Side-chain recognition between an antibody Fv and a Campylobacter cupin domain-containing protein

The starting design is an antibody Fv set against the strands and loops of a cupin domain-containing protein from Campylobacter. All structures and binding effects described here are computed, not measured.

Target sequence: MEVGVKEYQKGDYEQKHHHKITTEITLIVRGRVKMNGVEYQKGDIIVIEPNEASDFEALEDTISVVVKMPCVLDDKYLGEAK

Starting design: VH: QVQLQESGPGLVAPSQSLSITCTVSGFSLSNYDVNWVRQPPGKGLEWLGMILSDIPPAYNSALKSRLSISKDNSKSQVFLKMNSLHTDDTARYYCARRFSRYLKYWGQGTTVTVSS VL: DIVLTQSPASLSASVGETVTITCRASGNINNELAWYQQKQGKSPQLLVYYADELLDGVPSRFSGSGSGTQYSLKINSLQPDDFGSYYCQHHGESWTFGGGTKLEIK

Numbering is sequential along each chain. Antibody residues carry the prefix VH or VL, and unprefixed residues belong to the target.

In CDR-H1, VH Tyr32 hydrogen-bonds to Asp12. In CDR-H2, VH Met50 and VH Leu52 rest against Gln15, VH Asp54 forms a salt bridge with Lys76, and VH Ile55 lies across Lys76 and Leu78. CDR-H3, from VH Arg98 to VH Arg101, engages Gly11, Tyr13, Gln15, Asp55 and Glu57, while VL Tyr50 in CDR-L2 also hydrogen-bonds to Glu57. Each mutant is compared with the parent sequence, the best design up to that point.

1. With VH N31K and VH R101Q included, the Fv is predicted to outbind its parent. VH Asn31 has no steady partner, whereas lysine reaches Asp12 for a salt bridge and hydrogen-bonds to the Glu7 backbone. VH Gln101 keeps the arginine's contact with Tyr13 but gives up its salt bridge to Asp55. The new CDR-H1 bonds may outweigh that loss. Both replacements enter the parent sequence.

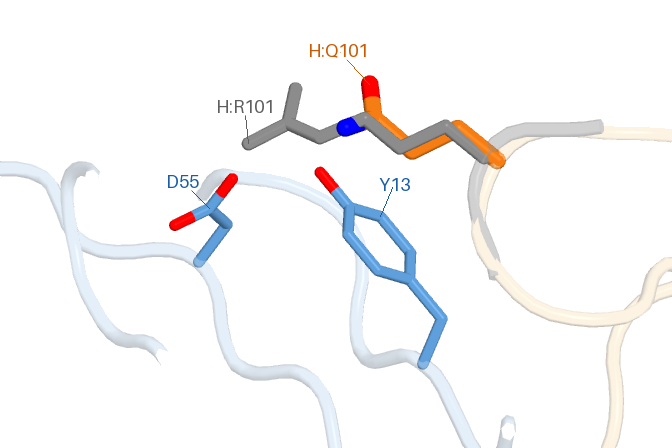
VH R101Q beside Tyr13 and Asp55, with the old side chain gray, the new one orange and target residues blue. Dashes in these pictures mark polar contacts in a single prediction; some don't hold up in repeat predictions, and the text doesn't count them.

2. Adding VH L52I and VH R98L should make binding much weaker. Isoleucine moves a branch closer to the backbone where VH Leu52 meets Gln15, and leucine cannot reproduce the hydrogen bond from VH Arg98 to Gln15. No reliable complex emerges, so the cause is uncertain.

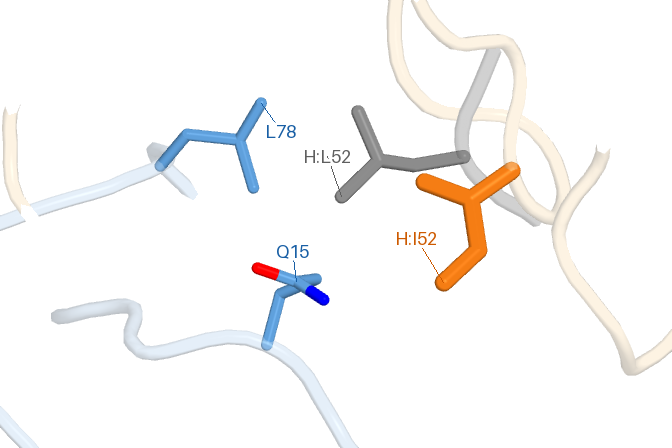
VH L52I with target Gln15 and Leu78.

3. For VH Y32G with VH S100G, the prediction is sharply reduced binding, without a dependable pose. The parent's hydroxyls bond to Asp12 and Glu57, respectively. Glycine removes both and may loosen the backbone hydrogen bond between VH Ser100 and Gly11.

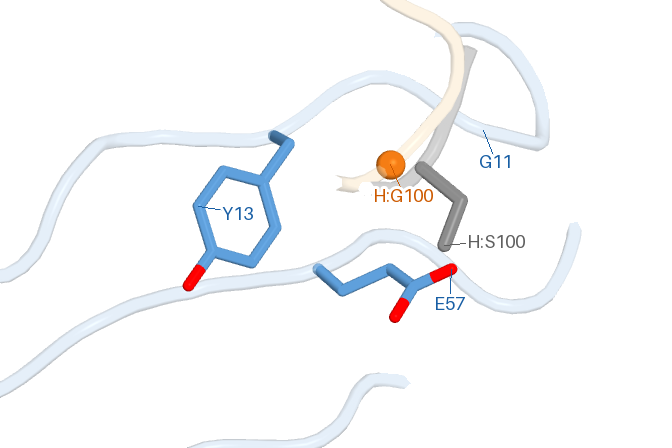
VH S100G, laid onto the earlier design's pose, with Gly11, Tyr13 and Glu57.

4. Carrying VH D54R and VH F99Y, the Fv is expected to fall far below its parent, and its placement is uncertain. Arginine puts a positive charge where VH Asp54 pairs with Lys76, suggesting repulsion. Tyrosine adds a hydroxyl to the ring lying against Gly11, an effect that cannot be judged separately here.

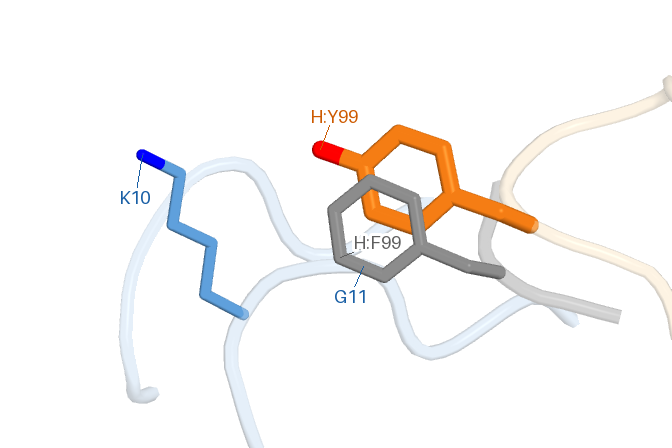
VH F99Y with Lys10 and Gly11.

5. Adding VH L52F and VH R98N should leave binding about the same. The larger VH Phe52 keeps Gln15 and also reaches Leu78. VH Asn98 only grazes Tyr13 and lacks the arginine's hydrogen bond to Gln15. Gain and loss may cancel, and the parent sequence stands.

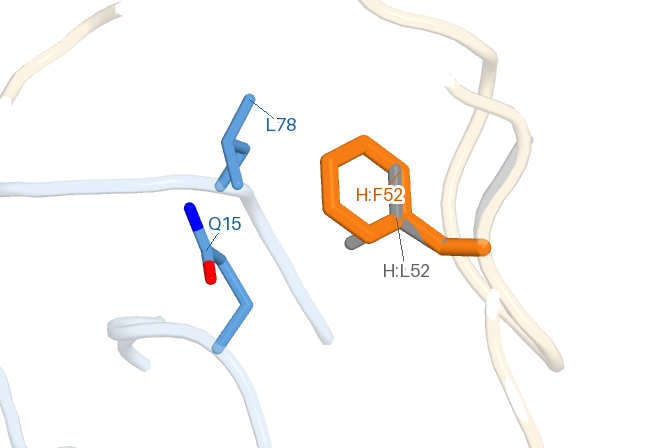
VH L52F with Gln15 and Leu78.

6. The pair VH I55S and VL Y50V is predicted to reduce binding greatly. Serine offers little of the nonpolar surface that isoleucine presents to Lys76 and Leu78, while valine lacks the ring and hydroxyl that meet Glu57. With no trustworthy pose, either loss could be responsible.

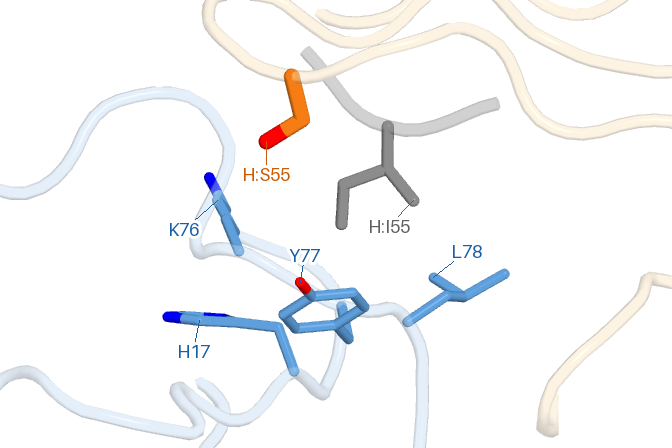
VH I55S with His17, Lys76, Tyr77 and Leu78.

7. With VH L52V and VH I55N, the Fv is expected to underperform its parent badly. Valine shortens the side chain facing Gln15, and asparagine brings a polar amide to the patch at Lys76 and Leu78. Poorer CDR-H2 packing is plausible, although the modelled complex is too uncertain to show it.

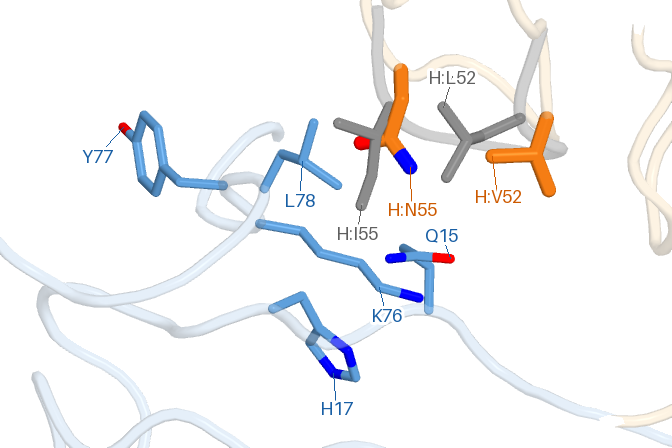
VH I55N and VH L52V, laid onto the earlier design's pose, with Gln15, Lys76 and Leu78.

8. Adding VH D54G and VH I55S should weaken binding. Glycine forfeits the salt bridge to Lys76, and serine merely brushes Leu78 where isoleucine covers both residues. This strand appears to reward charge pairing and nonpolar cover together.

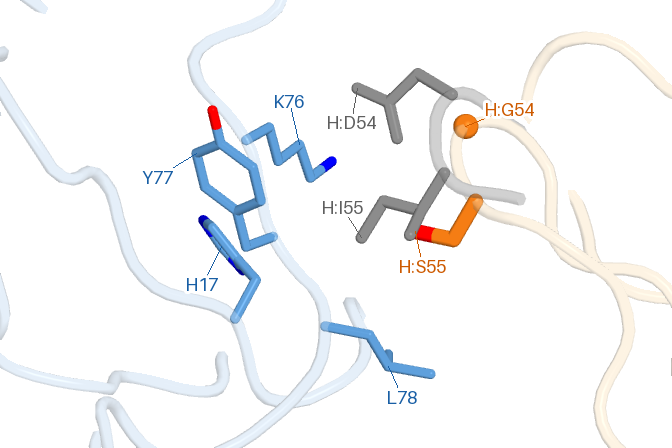
VH D54G and VH I55S with Lys76, Tyr77 and Leu78.

9. For VH L52V with VL Y50R, the forecast is a large drop in binding. VH Val52 loses hold of Gln15. VL Arg50 exchanges the tyrosine's packing and hydrogen bond for a salt bridge to Glu57, and VH Gln101 gains a hydrogen bond to Tyr13. These polar gains apparently cannot make up for the lost fit.

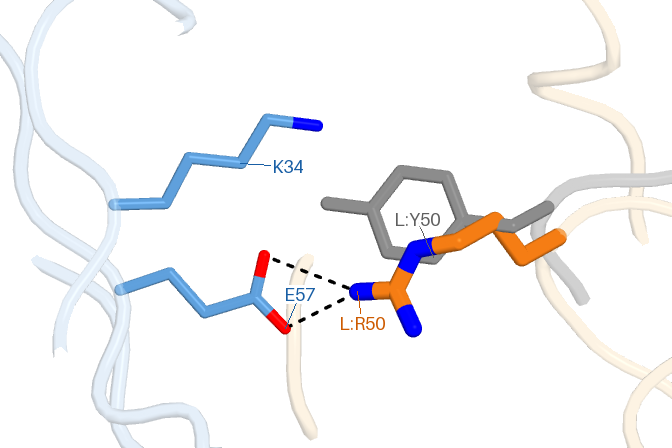
VL Y50R with Lys34 and Glu57.

10. When VH F99Y and VL Y50S are included, predicted binding falls far short of the parent's, and no convincing arrangement is found. The ring against Gly11 is retained, but serine is probably too short to stand in for tyrosine at Glu57. As in mutant 4, VH F99Y accompanies the removal of a polar contact, which obscures its own effect.

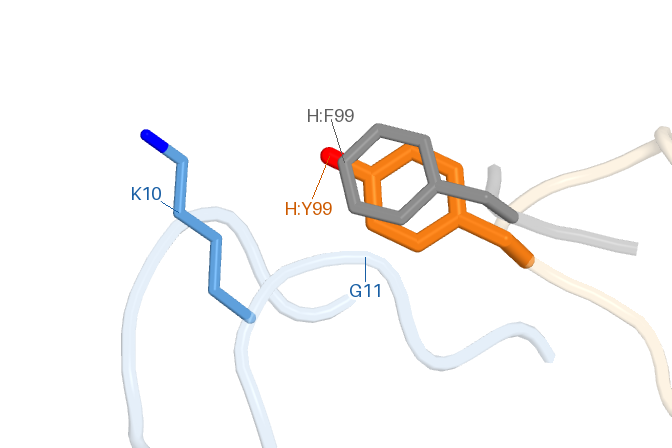
VH F99Y beside Lys10 and Gly11.

11. Adding VH I55L and VH R98P should make binding tighter. Leucine keeps the isoleucine's contacts with Lys76 and Leu78 and extends to Tyr77. Proline gives up the arginine's contacts with Tyr13 and Gln15, but VH Asp33 now hydrogen-bonds to Gln15. Broader packing or a stiffer CDR-H3 could explain the gain. Both replacements join the parent sequence.

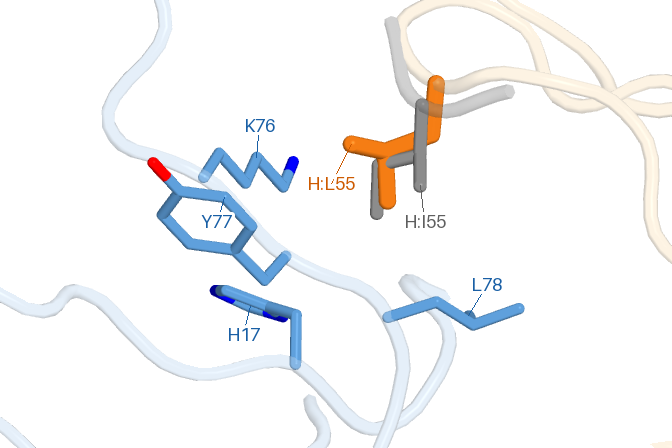
VH I55L with His17, Lys76, Tyr77 and Leu78.

12. The combination of VH Y32A and VH L55H is predicted to reduce binding. Alanine loses the tyrosine's packing and hydrogen bond at Asp12. Histidine still touches Lys76 and Leu78 and bonds to the Lys76 backbone, but misses Tyr77. That new bond seems insufficient compensation.

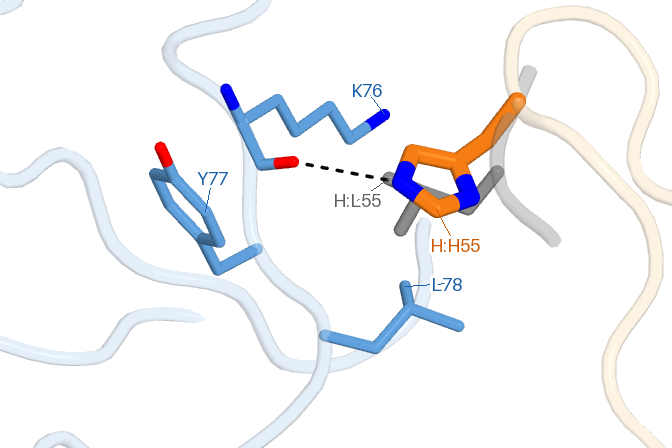
VH L55H with Lys76, Tyr77 and Leu78.

13. With VH Y32W and VH L55T, the Fv is expected to bind far less well than its parent. Tryptophan is bulkier and lacks the hydroxyl offered to Asp12, while threonine is shorter and more polar than the leucine spanning Lys76 to Leu78. These remain possible causes, since the pose is unresolved.

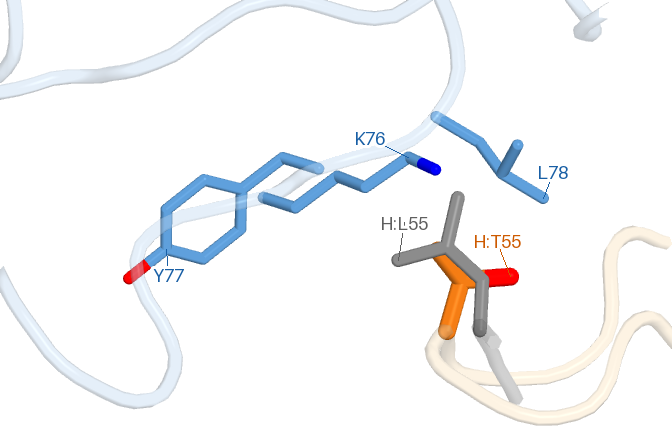
VH L55T with Lys76, Tyr77 and Leu78.

14. Adding VH L55V and VL Y50T should weaken binding considerably. Valine retains Lys76 but loses Tyr77 and Leu78, although VH Met50 now touches Leu78. Threonine has no steady contact where tyrosine holds Glu57. Both side chains seem too short for their sites.

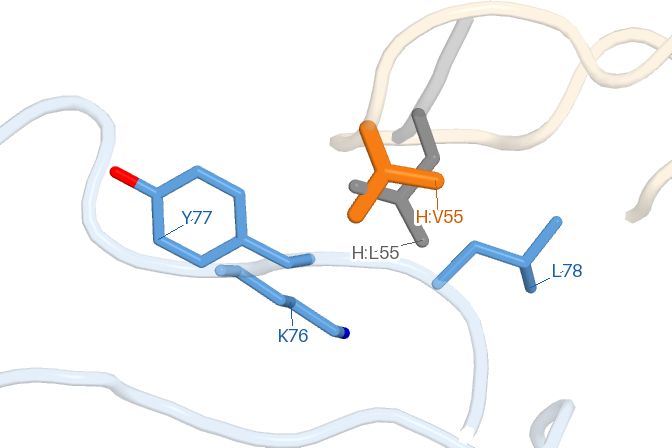
VH L55V with Lys76, Tyr77 and Leu78.

15. For VH F99Y with VL G92D, the prediction is enhanced binding. VH Tyr99 lies against Gly11 just as phenylalanine does. In CDR-L3, aspartate replaces a glycine with no steady partner and forms a salt bridge to Lys16. VL His91 now meets Tyr13, and VL Glu93 touches Gly79 and bonds to the Glu80 backbone. Recruitment of this loop is a likely explanation, though neither replacement is tested alone. The tolerated tyrosine also points suspicion at its partners in mutants 4 and 10. Both replacements are carried forward.

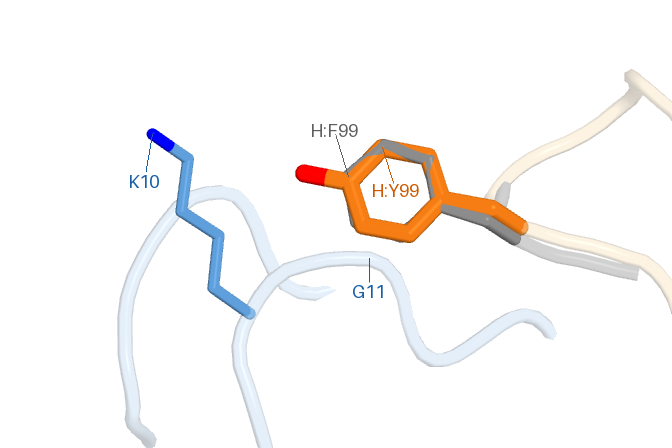
VH F99Y shown with Lys10 and Gly11.

16. Carrying VH Q101W and VL D92I, the Fv is predicted to lag far behind its parent. Tryptophan loses the glutamine's hydrogen bond to Tyr13 but spreads across Tyr13, Glu14, Gln15, Asp55 and Glu57, bonding to the last. VH Asp33 and VH Pro98 also gain contact with Tyr13. Isoleucine, however, abolishes the Lys16 salt bridge, VL His91 releases Tyr13 and Gln15, and VL Glu93 leaves Gly79. Wider CDR-H3 contact apparently does not offset the retreat of CDR-L3.

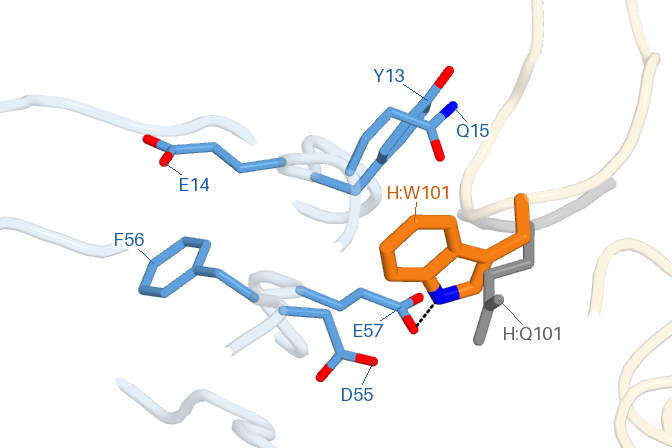
VH Q101W with Tyr13, Glu14, Gln15, Asp55 and Glu57.

The best design overall is mutant 15, which carries VH N31K, I55L, R98P, F99Y and R101Q together with VL G92D. It is predicted to bind far better than the starting design, with a confidently modelled interface. The VH Lys31 bonds and the contact of VH Leu55 with Tyr77 do not persist in this model.

Final design: VH: QVQLQESGPGLVAPSQSLSITCTVSGFSLSKYDVNWVRQPPGKGLEWLGMILSDLPPAYNSALKSRLSISKDNSKSQVFLKMNSLHTDDTARYYCARPYSQYLKYWGQGTTVTVSS VL: DIVLTQSPASLSASVGETVTITCRASGNINNELAWYQQKQGKSPQLLVYYADELLDGVPSRFSGSGSGTQYSLKINSLQPDDFGSYYCQHHDESWTFGGGTKLEIK

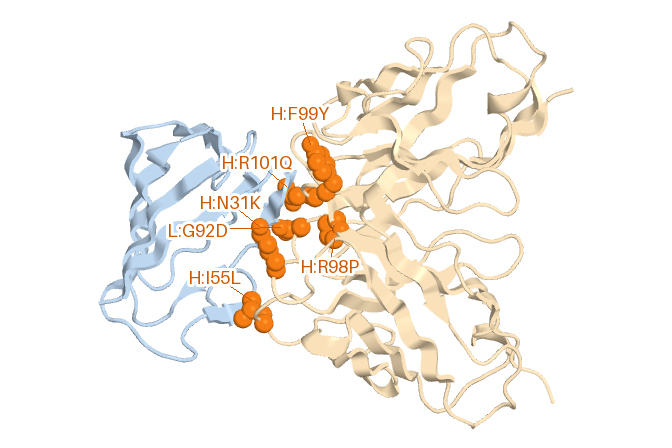
The final complex, with the target pale blue, the Fv pale orange and side chains that differ from the start as orange spheres.

For this target, the predictions favor acidic side chains opposite the lysines: VH Asp54 at Lys76 and VL Asp92 at Lys16. They favor hydroxyl groups opposite the carboxylates, with VH Tyr32 at Asp12 and both VH Ser100 and VL Tyr50 at Glu57. Leucine suits VH 55 over Lys76 and Leu78, and an aromatic ring suits VH 99 against Gly11. Gln15 is served by nonpolar VH Met50 and VH Leu52, with hydrogen bonds from VH Asp33 and VL His91, while VH Gln101 holds Tyr13. Neither starting arginine in CDR-H3 appears necessary.

The predictions disfavor short or polar side chains at VH 55, valine or isoleucine at VH 52, loss of either acidic anchor, and replacement of VH Tyr32 or VL Tyr50. Because every mutant carries paired replacements, these individual preferences remain inferences.